Substitutions in a nanobody designed against an excisionase family protein

The target is an excisionase family DNA-binding protein from Acidicapsa acidisoli.

Target sequence: MDNSPILLSIPAAAHRLSISRSRLYELLAEGGIRSVKSGRRRLVDAASLNQWAANLPQQQLKQSTASKEQPCL

Starting nanobody (VHH) sequence: QVQLVESGGGLVQAGGSLRLSCAASGFTDSDLIVHWYRQAPGKEREWVAAIDIDDDDTHYADSVKGRFTISRDNAKNTVYLQMNSLKPEDTAVYYCNVNDYNSLGRPVHYWGQGTQVTVSS

Modelled complex:
């Protein structure tokens, strides 16, 4: 089990992805990473953040695999 | 019931300024982030700026940082995008957008109709 928090503050989430806070807000707007409000604080769903990060290599691999799936004849 | 209406677009010469408004209505709480996006003809929609309504925290795309300022009025029902030092590449339809969550915790995205900004050289 990861010892990561279930919810991350905006600065913590951005730091974990090694991106700017502005880039994180862009990702939140796209809907790939979830956030919730807890009182006045906006918190990022750590599971969605981890899933987003894990899918980046798979997105590249799927793109490349699709090209090779139908080799030029 | 939620409605977003952009206004303030127009034609302006390079180096000029415009202020866009996003009038928001129908929201039941203040737990929102308001985003501005833009889309030039033949290009993908580009995120521009965001303001977290609860604490007025603001964020900008690198392409507009230092030139654009997002803000809101004291009543918290209108968000502004002040655009200074405009360049022809800022020409686009500008949209405001809100991401909210319904009572089931599912995301709901609201978009305005857009307002045209044209920057001539």
């Amino acid at each position: 089990m990861d010892n990561s928090p279930i919810l991350l503050s905006i600065p913590a989430a951005a730091h974990r992805l090694s991106i700017s806070r502005s880039r994180l807000y862009e990702l939140l707007a796209e809907g790939g990473i979830r956030s919730v409000k807890s009182g006045r604080r906006r918190l990022v769903d750590a599971a969605s953040l981890n899933q987003w990060a894990a899918n980046l290599p798979q997105q590249q691999l799927k793109q490349s695999t699709a090209s090779k799936e139908q080799p030029c004849l | 019931q939620v409605q977003l209406v952009e206004s303030g677009g127009g034609l302006v010469q390079a180096g000029g300024s415009l202020r866009l408004s996003c009038a928001a209505s129908g929201f039941t709480d203040s737990d929102l982030i308001v985003h501005w996006y833009r889309q030039a003809p033949g290009k993908e929609r580009e995120w521009v700026a965001a303001i977290d309504i609860d604490d007025d925290d603001t964020h900008y795309a690198d392409s507009v940082k230092g030139r654009f300022t997002i803000s809101r009025d004291n009543a918290k029902n209108t968000v502004y995008l002040q655009m200074n030092s405009l360049k022809p590449e800022d020409t686009a339809v500008y949209y405001c957008n809100v991401n909210d969550y319904n009572s089931l915790g599912r995301p709901v995205h609201y978009w305005g109709q857009g307002t045209q900004v044209t920057v001539s050289s």

The site on the target includes a helical stretch from Arg21 to Glu30, strand and loop residues between Arg34 and Arg42, and Glu69 to Pro71 near the C-terminus. Numbering runs sequentially along each chain and follows no antibody scheme. All structures and binding effects here are computed, and none has been tested by experiment.

Each variant is made from the baseline, the best design so far, and compared with it. Substitutions are always in the binder. The first baseline is the starting nanobody, which has no reliable modelled position on the target.

1. Q: What does p.Asn99Gln, in CDR3, do to binding? A: The variant is predicted to bind more tightly and becomes the baseline. The binder now takes up a defined position, with its Gln99 hydrogen bonding to the backbone of target Leu28. Glutamine carries the same amide as asparagine on a longer side chain, so the added reach probably makes this bond possible.

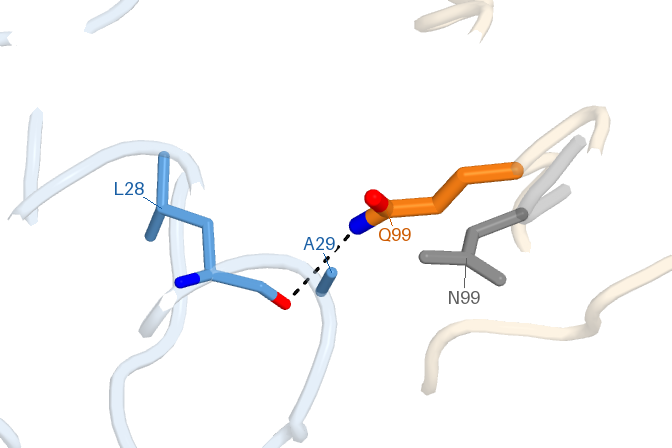
Overlay of p.Asn99Gln on the new pose, with the old side chain gray, the new one orange, and target Leu28 and Ala29 blue. The close-ups each come from a single predicted structure, whose polar contacts are dashed; some don't hold up in repeat predictions, and the text doesn't count them.

2. Q: How does p.His109Asn, further along CDR3, fare? A: Tighter binding is predicted, and the substitution is kept. Binder His109 lay against target Ala29 and hydrogen bonded to its backbone, whereas Asn109 only grazes it. Elsewhere, binder Trp47 and Ala50 settle against target Tyr25 and binder Asp55 gains a salt bridge to target Lys37, although binder Tyr101 loses its hydrogen bond to target Ser35. The benefit may come from this wider adjustment.

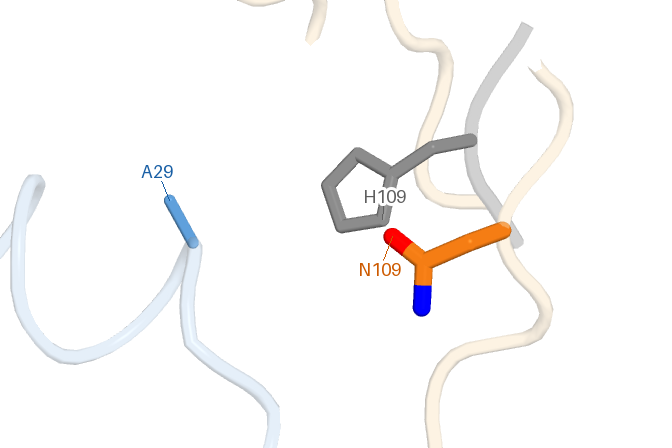
The p.His109Asn substitution beside target Ala29.

3. Q: What follows from p.Asp57Asn in CDR2? A: This variant is predicted to bind far more weakly and is dropped. Binder Asp57 only brushes target Arg21 and Tyr25, yet with asparagine the complex cannot be placed reliably. Lost attraction to the positive arginine may contribute, but such light contacts do not explain so large an effect.

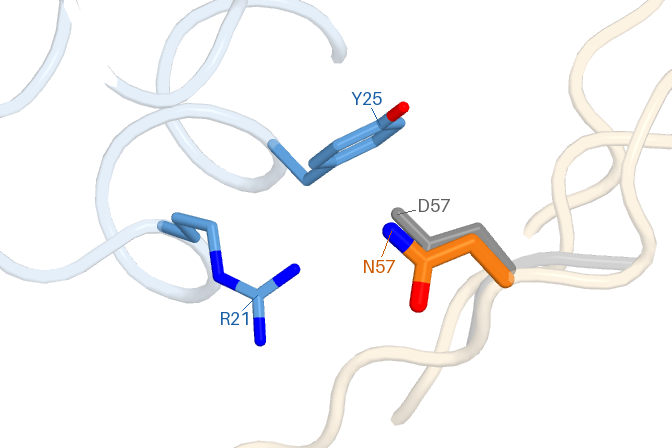
Overlay of p.Asp57Asn on the baseline pose, near target Arg21 and Tyr25.

4. Q: How does CDR2 respond to p.His59Lys? A: Predicted binding is much weaker, so histidine stays. Binder His59 rests against target Arg21, Ser22 and Tyr25 and hydrogen bonds to Ser22, while the lysine variant finds no dependable position. Lysine lacks the flat ring and would bring a positive charge near target Arg21, and either could be responsible.

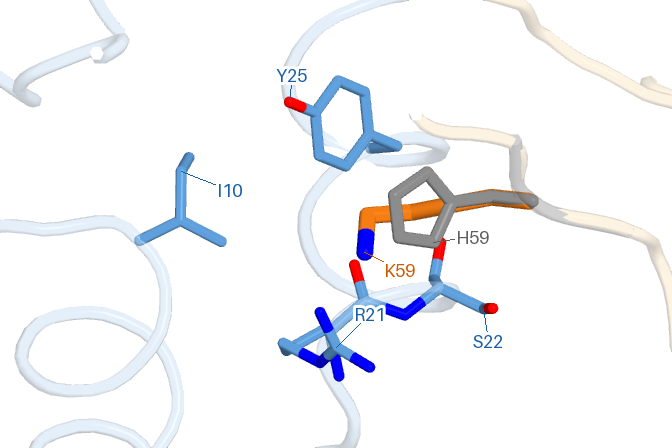
Overlay of p.His59Lys on the baseline pose, with target Ile10, Arg21, Ser22 and Tyr25.

5. Q: What is the effect of p.Ile33Trp in CDR1? A: The nanobody is predicted to bind far more weakly, and the baseline stands. Binder Ile33 fits against target Tyr25 and Arg42. No convincing complex emerges with tryptophan, which suggests that its double ring is too large for that space.

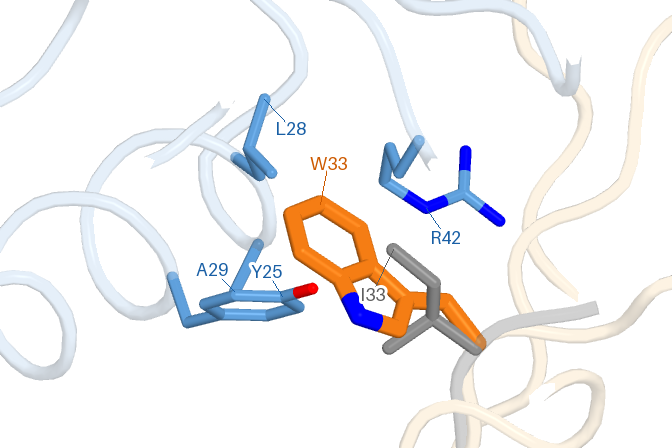
Overlay of p.Ile33Trp on the baseline pose, among target Tyr25, Leu28, Ala29 and Arg42.

6. Q: What happens with p.Asp52Tyr in CDR2? A: Much weaker binding is predicted, and aspartate is retained. Binder Asp52 touches and hydrogen bonds to target Tyr25 and forms salt bridges with target Lys37 and Arg42. Tyrosine leaves the binding position uncertain, plausibly because it removes the negative charge while adding bulk.

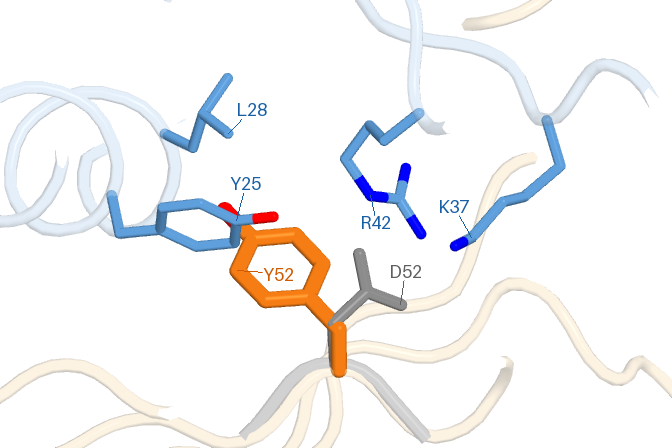
Overlay of p.Asp52Tyr on the baseline pose, with target Tyr25, Lys37 and Arg42.

7. Q: How does p.Ala50Trp, at the start of CDR2, compare? A: It is predicted to bind far more weakly and is set aside. The methyl group of binder Ala50 already meets target Tyr25. Tryptophan probably crowds that ring, which would explain why the variant has no settled position.

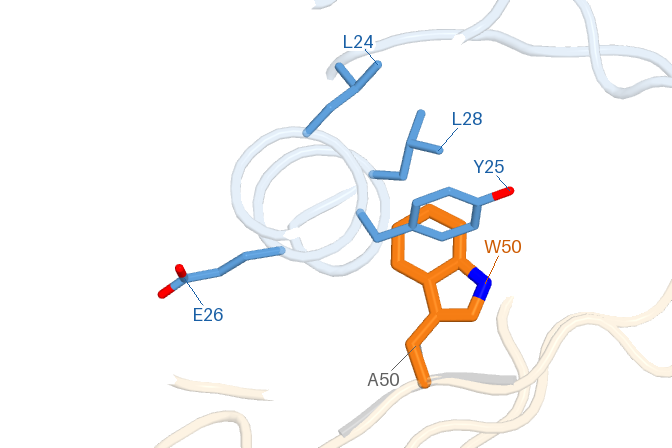
Overlay of p.Ala50Trp on the baseline pose, near target Leu24, Tyr25, Glu26 and Leu28.

8. Q: What does p.Gln99Asp do in CDR3? A: Binding is expected to weaken greatly, so glutamine remains. In this baseline, binder Gln99 hydrogen bonds to the backbone of target Leu28 and Ala29, whereas aspartate yields no reliable complex. It is shorter and cannot ordinarily donate a side-chain hydrogen bond, so both reach and chemistry may be at fault.

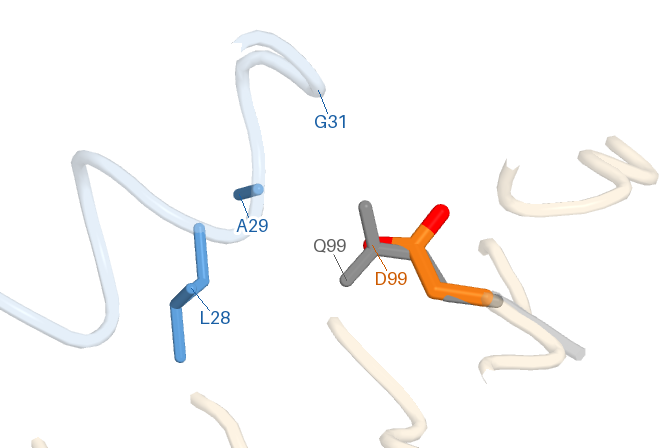
Overlay of p.Gln99Asp on the baseline pose, beside target Leu28, Ala29 and Gly31.

9. Q: What comes of p.Asp29Ser/p.Asp54Gly/p.Leu104Gly/p.Gly105Phe, spread over all three CDRs? A: The combination is predicted to bind more tightly and becomes the baseline. Binder Phe105 keeps the backbone-to-backbone hydrogen bond that glycine made with target Ser35 and adds packing against target Arg34, Ser35 and Val36. Binder Leu104 skimmed target Arg34, and Gly104 instead skims Ser35 and Val36.

Binder position 54 trades packing on target Lys37 for a faint touch on Arg40, and binder position 29 has no lasting contact before or after. Binder Tyr101 regains its hydrogen bond to target Ser35, while binder Gln99 loses the one to target Ala29. The new aromatic packing is a plausible source of the gain, but no substitution is tested alone.

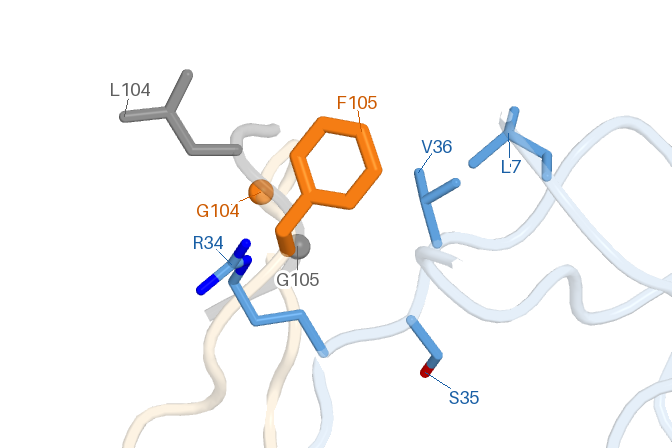
Overlay of p.Leu104Gly/p.Gly105Phe on the new pose, with target Leu7, Arg34, Ser35 and Val36.

10. Q: How does p.Gly54Arg/p.Gln99Arg/p.Tyr101Gln/p.Gly104Ser, in CDR2 and CDR3, perform? A: Far weaker binding is predicted, and none of these is kept. The variant cannot be placed with confidence. It replaces binder Gln99, which bonds to the backbone of target Leu28, and binder Tyr101, which bonds to target Ser35 and lies against Ser35 and Arg42. The glycines make only glancing contacts. Adding arginines near a basic surface may also hurt, but the causes cannot be separated.

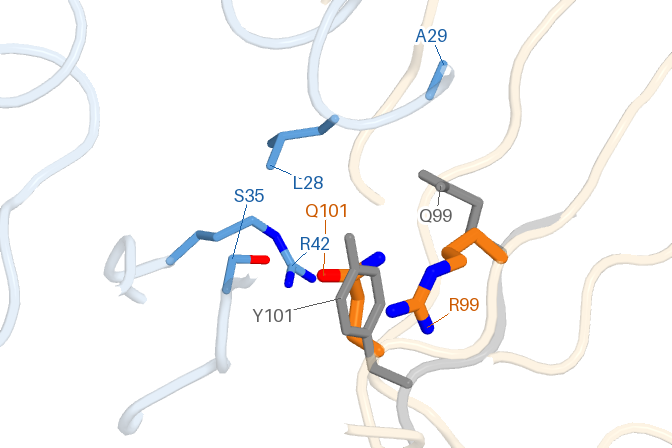
Overlay of p.Gln99Arg/p.Tyr101Gln on the baseline pose, with target Leu28, Ala29, Ser35 and Arg42.

11. Q: What about p.Asp55Gly/p.Gln99Asn/p.Arg106Leu/p.Val108Thr, in the same loops? A: This set is predicted to bind more weakly and is discarded. Binder Gly55 lacks the salt bridge to target Lys37, and binder Asn99 only brushes target Leu28 and Ala29, again suggesting insufficient reach. Binder Leu106 lies against target Arg34 as arginine did, and binder position 108 still makes no stable contact.

Elsewhere, binder Asp52 gains packing on target Arg42, and the backbone of binder Ile53 bonds to target Lys37. However, binder Trp47 leaves target Tyr25, and binder His59 loses its hydrogen bond to target Ser22. No single substitution can be blamed.

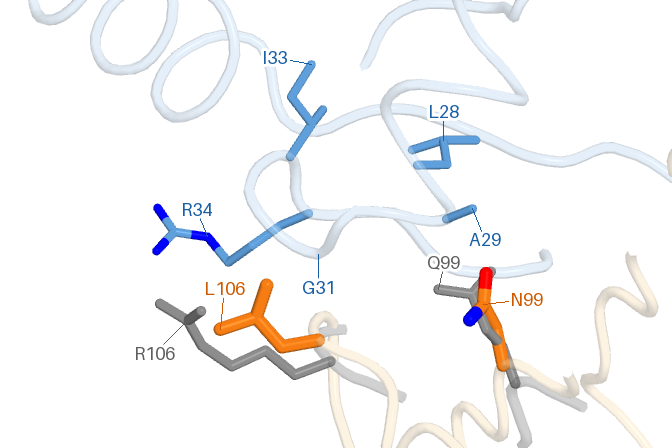
The p.Gln99Asn/p.Arg106Leu substitutions near target Leu28, Ala29 and Arg34.

12. Q: What results from p.Asp31Asn/p.Asp52Gly/p.Asp57Glu/p.Tyr101His, across the three CDRs? A: The prediction is much weaker binding, and the baseline holds. No trustworthy complex is found. In the baseline, binder Asp31 lies against target Lys37 and forms a salt bridge with Arg42, while binder Asp52 pairs with both. Removing these acids is probably costly, though the changes at binder Tyr101 and the lightly engaged Asp57 may contribute.

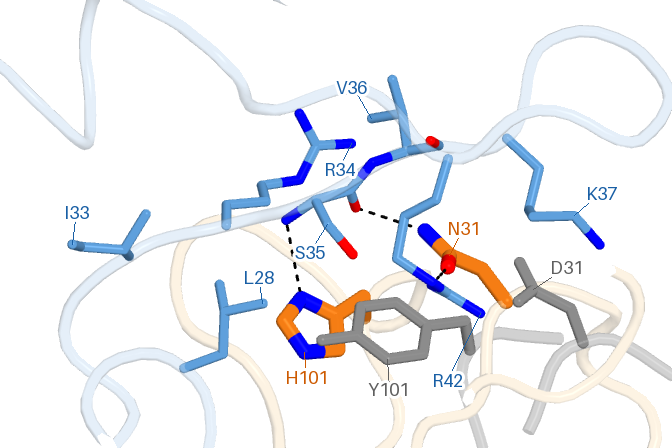
The p.Asp31Asn/p.Tyr101His substitutions with target Ser35, Lys37, Arg42 and their neighbours.

13. Q: How does p.Asp55Tyr in CDR2 affect binding? A: The variant is predicted to bind more weakly and is not adopted. Binder Tyr55 gives up the salt bridge to target Lys37, bonds to the backbone of target Arg40, and rests on Arg40 and Arg41. Binder Phe105 also meets target Asp45. The added contacts apparently fail to offset the cost of greater bulk or lost charge.

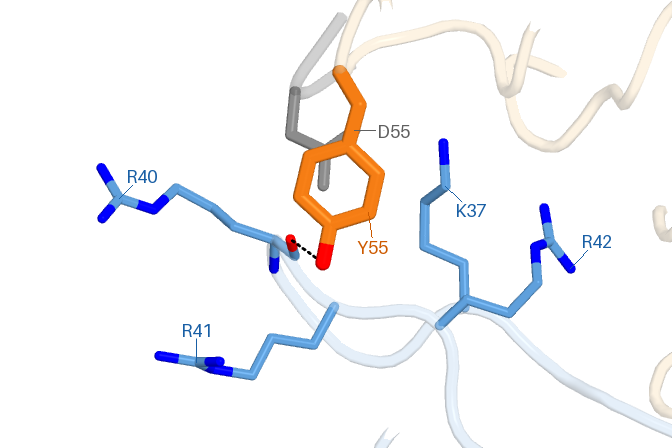
The p.Asp55Tyr substitution among target Lys37, Arg40, Arg41 and Arg42.

14. Q: What does the adjacent p.Asp56Gly do? A: Weaker binding is predicted, so aspartate stays. Neither residue makes lasting contact with the target, and binder Phe105 gains packing on target Asp45, so the contacts do not explain the loss. Glycine might make CDR2 too flexible.

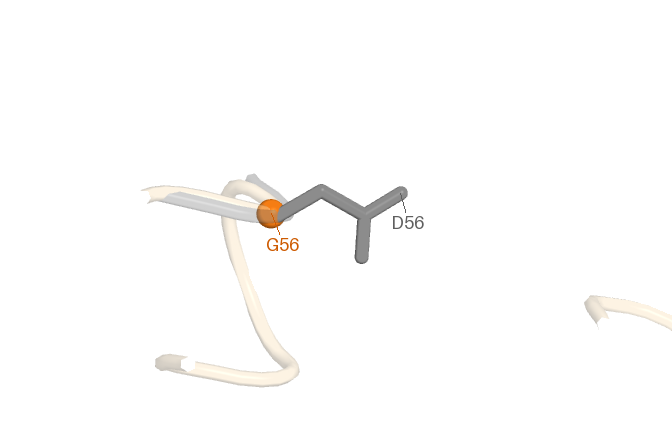
The p.Asp56Gly substitution, with no target residue close enough to draw.

15. Q: How does p.Asp52Ala in CDR2 fare? A: It is predicted to bind far more weakly and is rejected. Binder Ala52 scarcely reaches target Tyr25, and the hydrogen bond to it disappears along with the salt bridges to target Lys37 and Arg42. Binder Phe105 again picks up target Asp45. Since alanine is small, bulk alone is unlikely to explain the losses at this position.

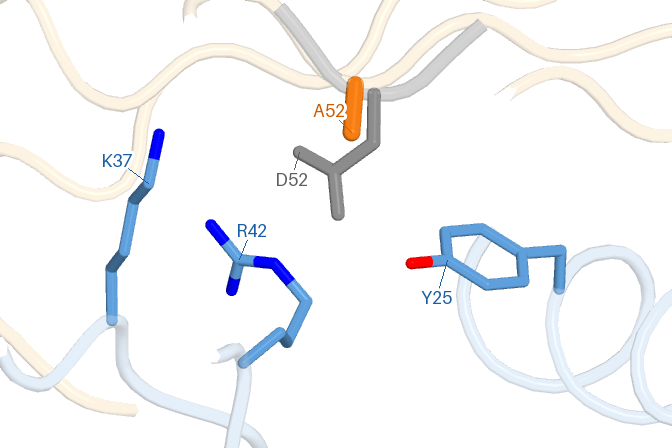
The p.Asp52Ala substitution facing target Tyr25, Lys37 and Arg42.

16. Q: What does p.Arg106Leu in CDR3 do on its own? A: Predicted binding is about the same, and the baseline is unchanged. Binder Arg106 lies against target Arg34, whereas leucine only grazes it, and binder Phe105 adds contact with target Asp45. This tolerance suggests that the loss in variant 11 involves its other substitutions.

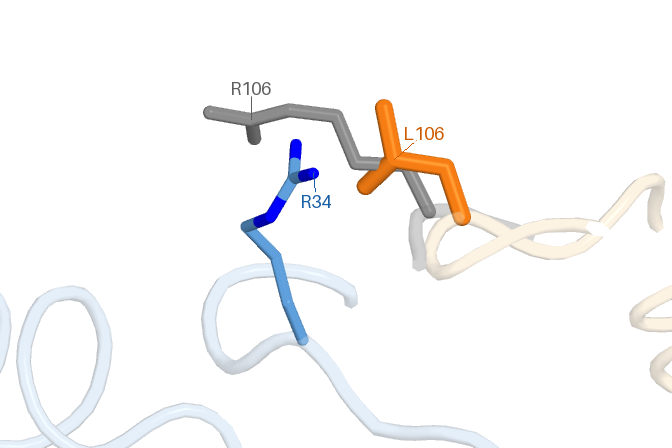
The p.Arg106Leu substitution beside target Arg34.

17. Q: What is the effect of p.Asp52Val in CDR2? A: The nanobody is predicted to bind much more weakly, so Asp52 remains. Valine preserves packing on target Tyr25 but makes neither the hydrogen bond nor the salt bridges. Binder Asp57 gains a salt bridge to target Arg21, while binder Trp47 loses its packing on Tyr25. Together, the tyrosine, alanine and valine results point to a need for the carboxylate.

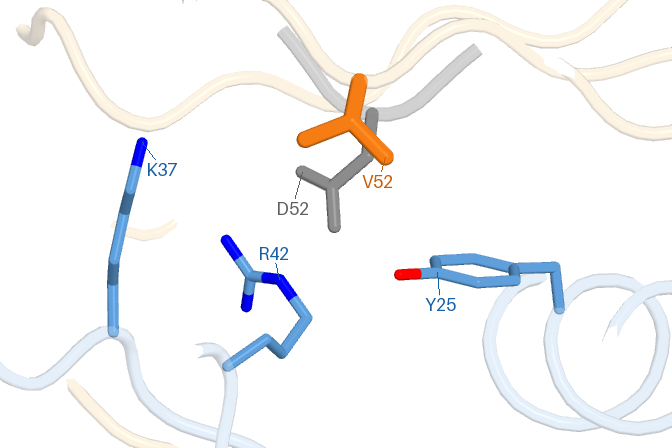
The p.Asp52Val substitution with target Tyr25, Lys37 and Arg42.

18. Q: How does p.Asp55Asn in CDR2 compare? A: It is predicted to bind about as tightly as the baseline, which is retained. Binder Asn55 exchanges the salt bridge to target Lys37 for a hydrogen bond to the backbone of target Arg40, and binder Phe105 touches target Asp45. Charge therefore seems dispensable here, and tyrosine's penalty more likely reflects its size or shape.

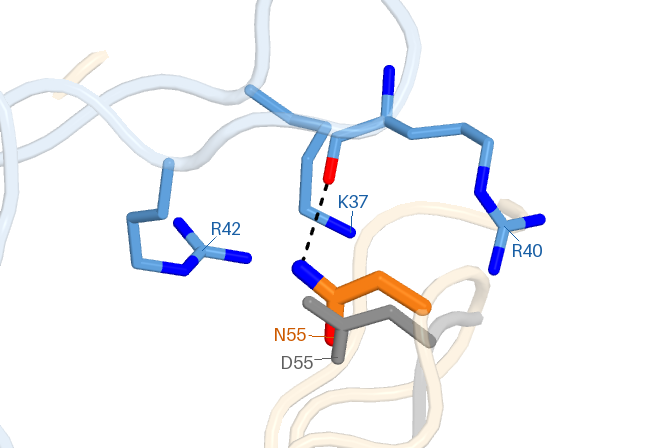
The p.Asp55Asn substitution near target Lys37, Arg40 and Arg42.

The best design overall is variant 9, which carries p.Asp29Ser/p.Asp54Gly/p.Asn99Gln/p.Leu104Gly/p.Gly105Phe/p.His109Asn. It is predicted to bind far more tightly than the start, and its interface is modelled with moderate confidence.

Final sequence: QVQLVESGGGLVQAGGSLRLSCAASGFTSSDLIVHWYRQAPGKEREWVAAIDIGDDDTHYADSVKGRFTISRDNAKNTVYLQMNSLKPEDTAVYYCNVQDYNSGFRPVNYWGQGTQVTVSS

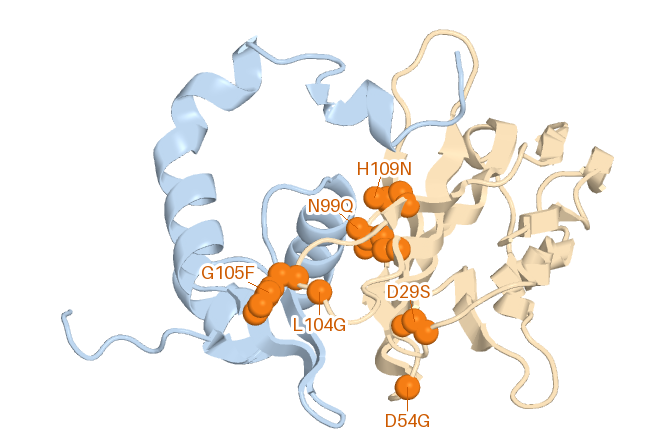
The whole final complex, with the target pale blue, the binder pale orange, and side chains that differ from the start as orange spheres.

For this target, the predictions favor acidic binder residues facing target Lys37 and Arg42, most clearly Asp52, with Asp31 alongside. Around target Tyr25, they favor the close fit of a small Ala50, a branched Ile33 and the ring of His59, joined by framework Trp47. In CDR3, the preferred design has Gln99 reaching the target helix backbone and aromatic Tyr101 and Phe105 beside target Ser35, although these rings are tested only in combinations. Binder Asn109 and Trp111 also hydrogen bond to target Glu69 in the final model.

The predictions further favor keeping binder Asp56 and Asp57 despite their sparse contacts, and they tolerate aspartate or asparagine at 55 and arginine or leucine at 106. They disfavor tryptophan at binder positions 33 and 50, loss of the acid at 52, tyrosine at 55, lysine at 59, and shorter side chains at 99.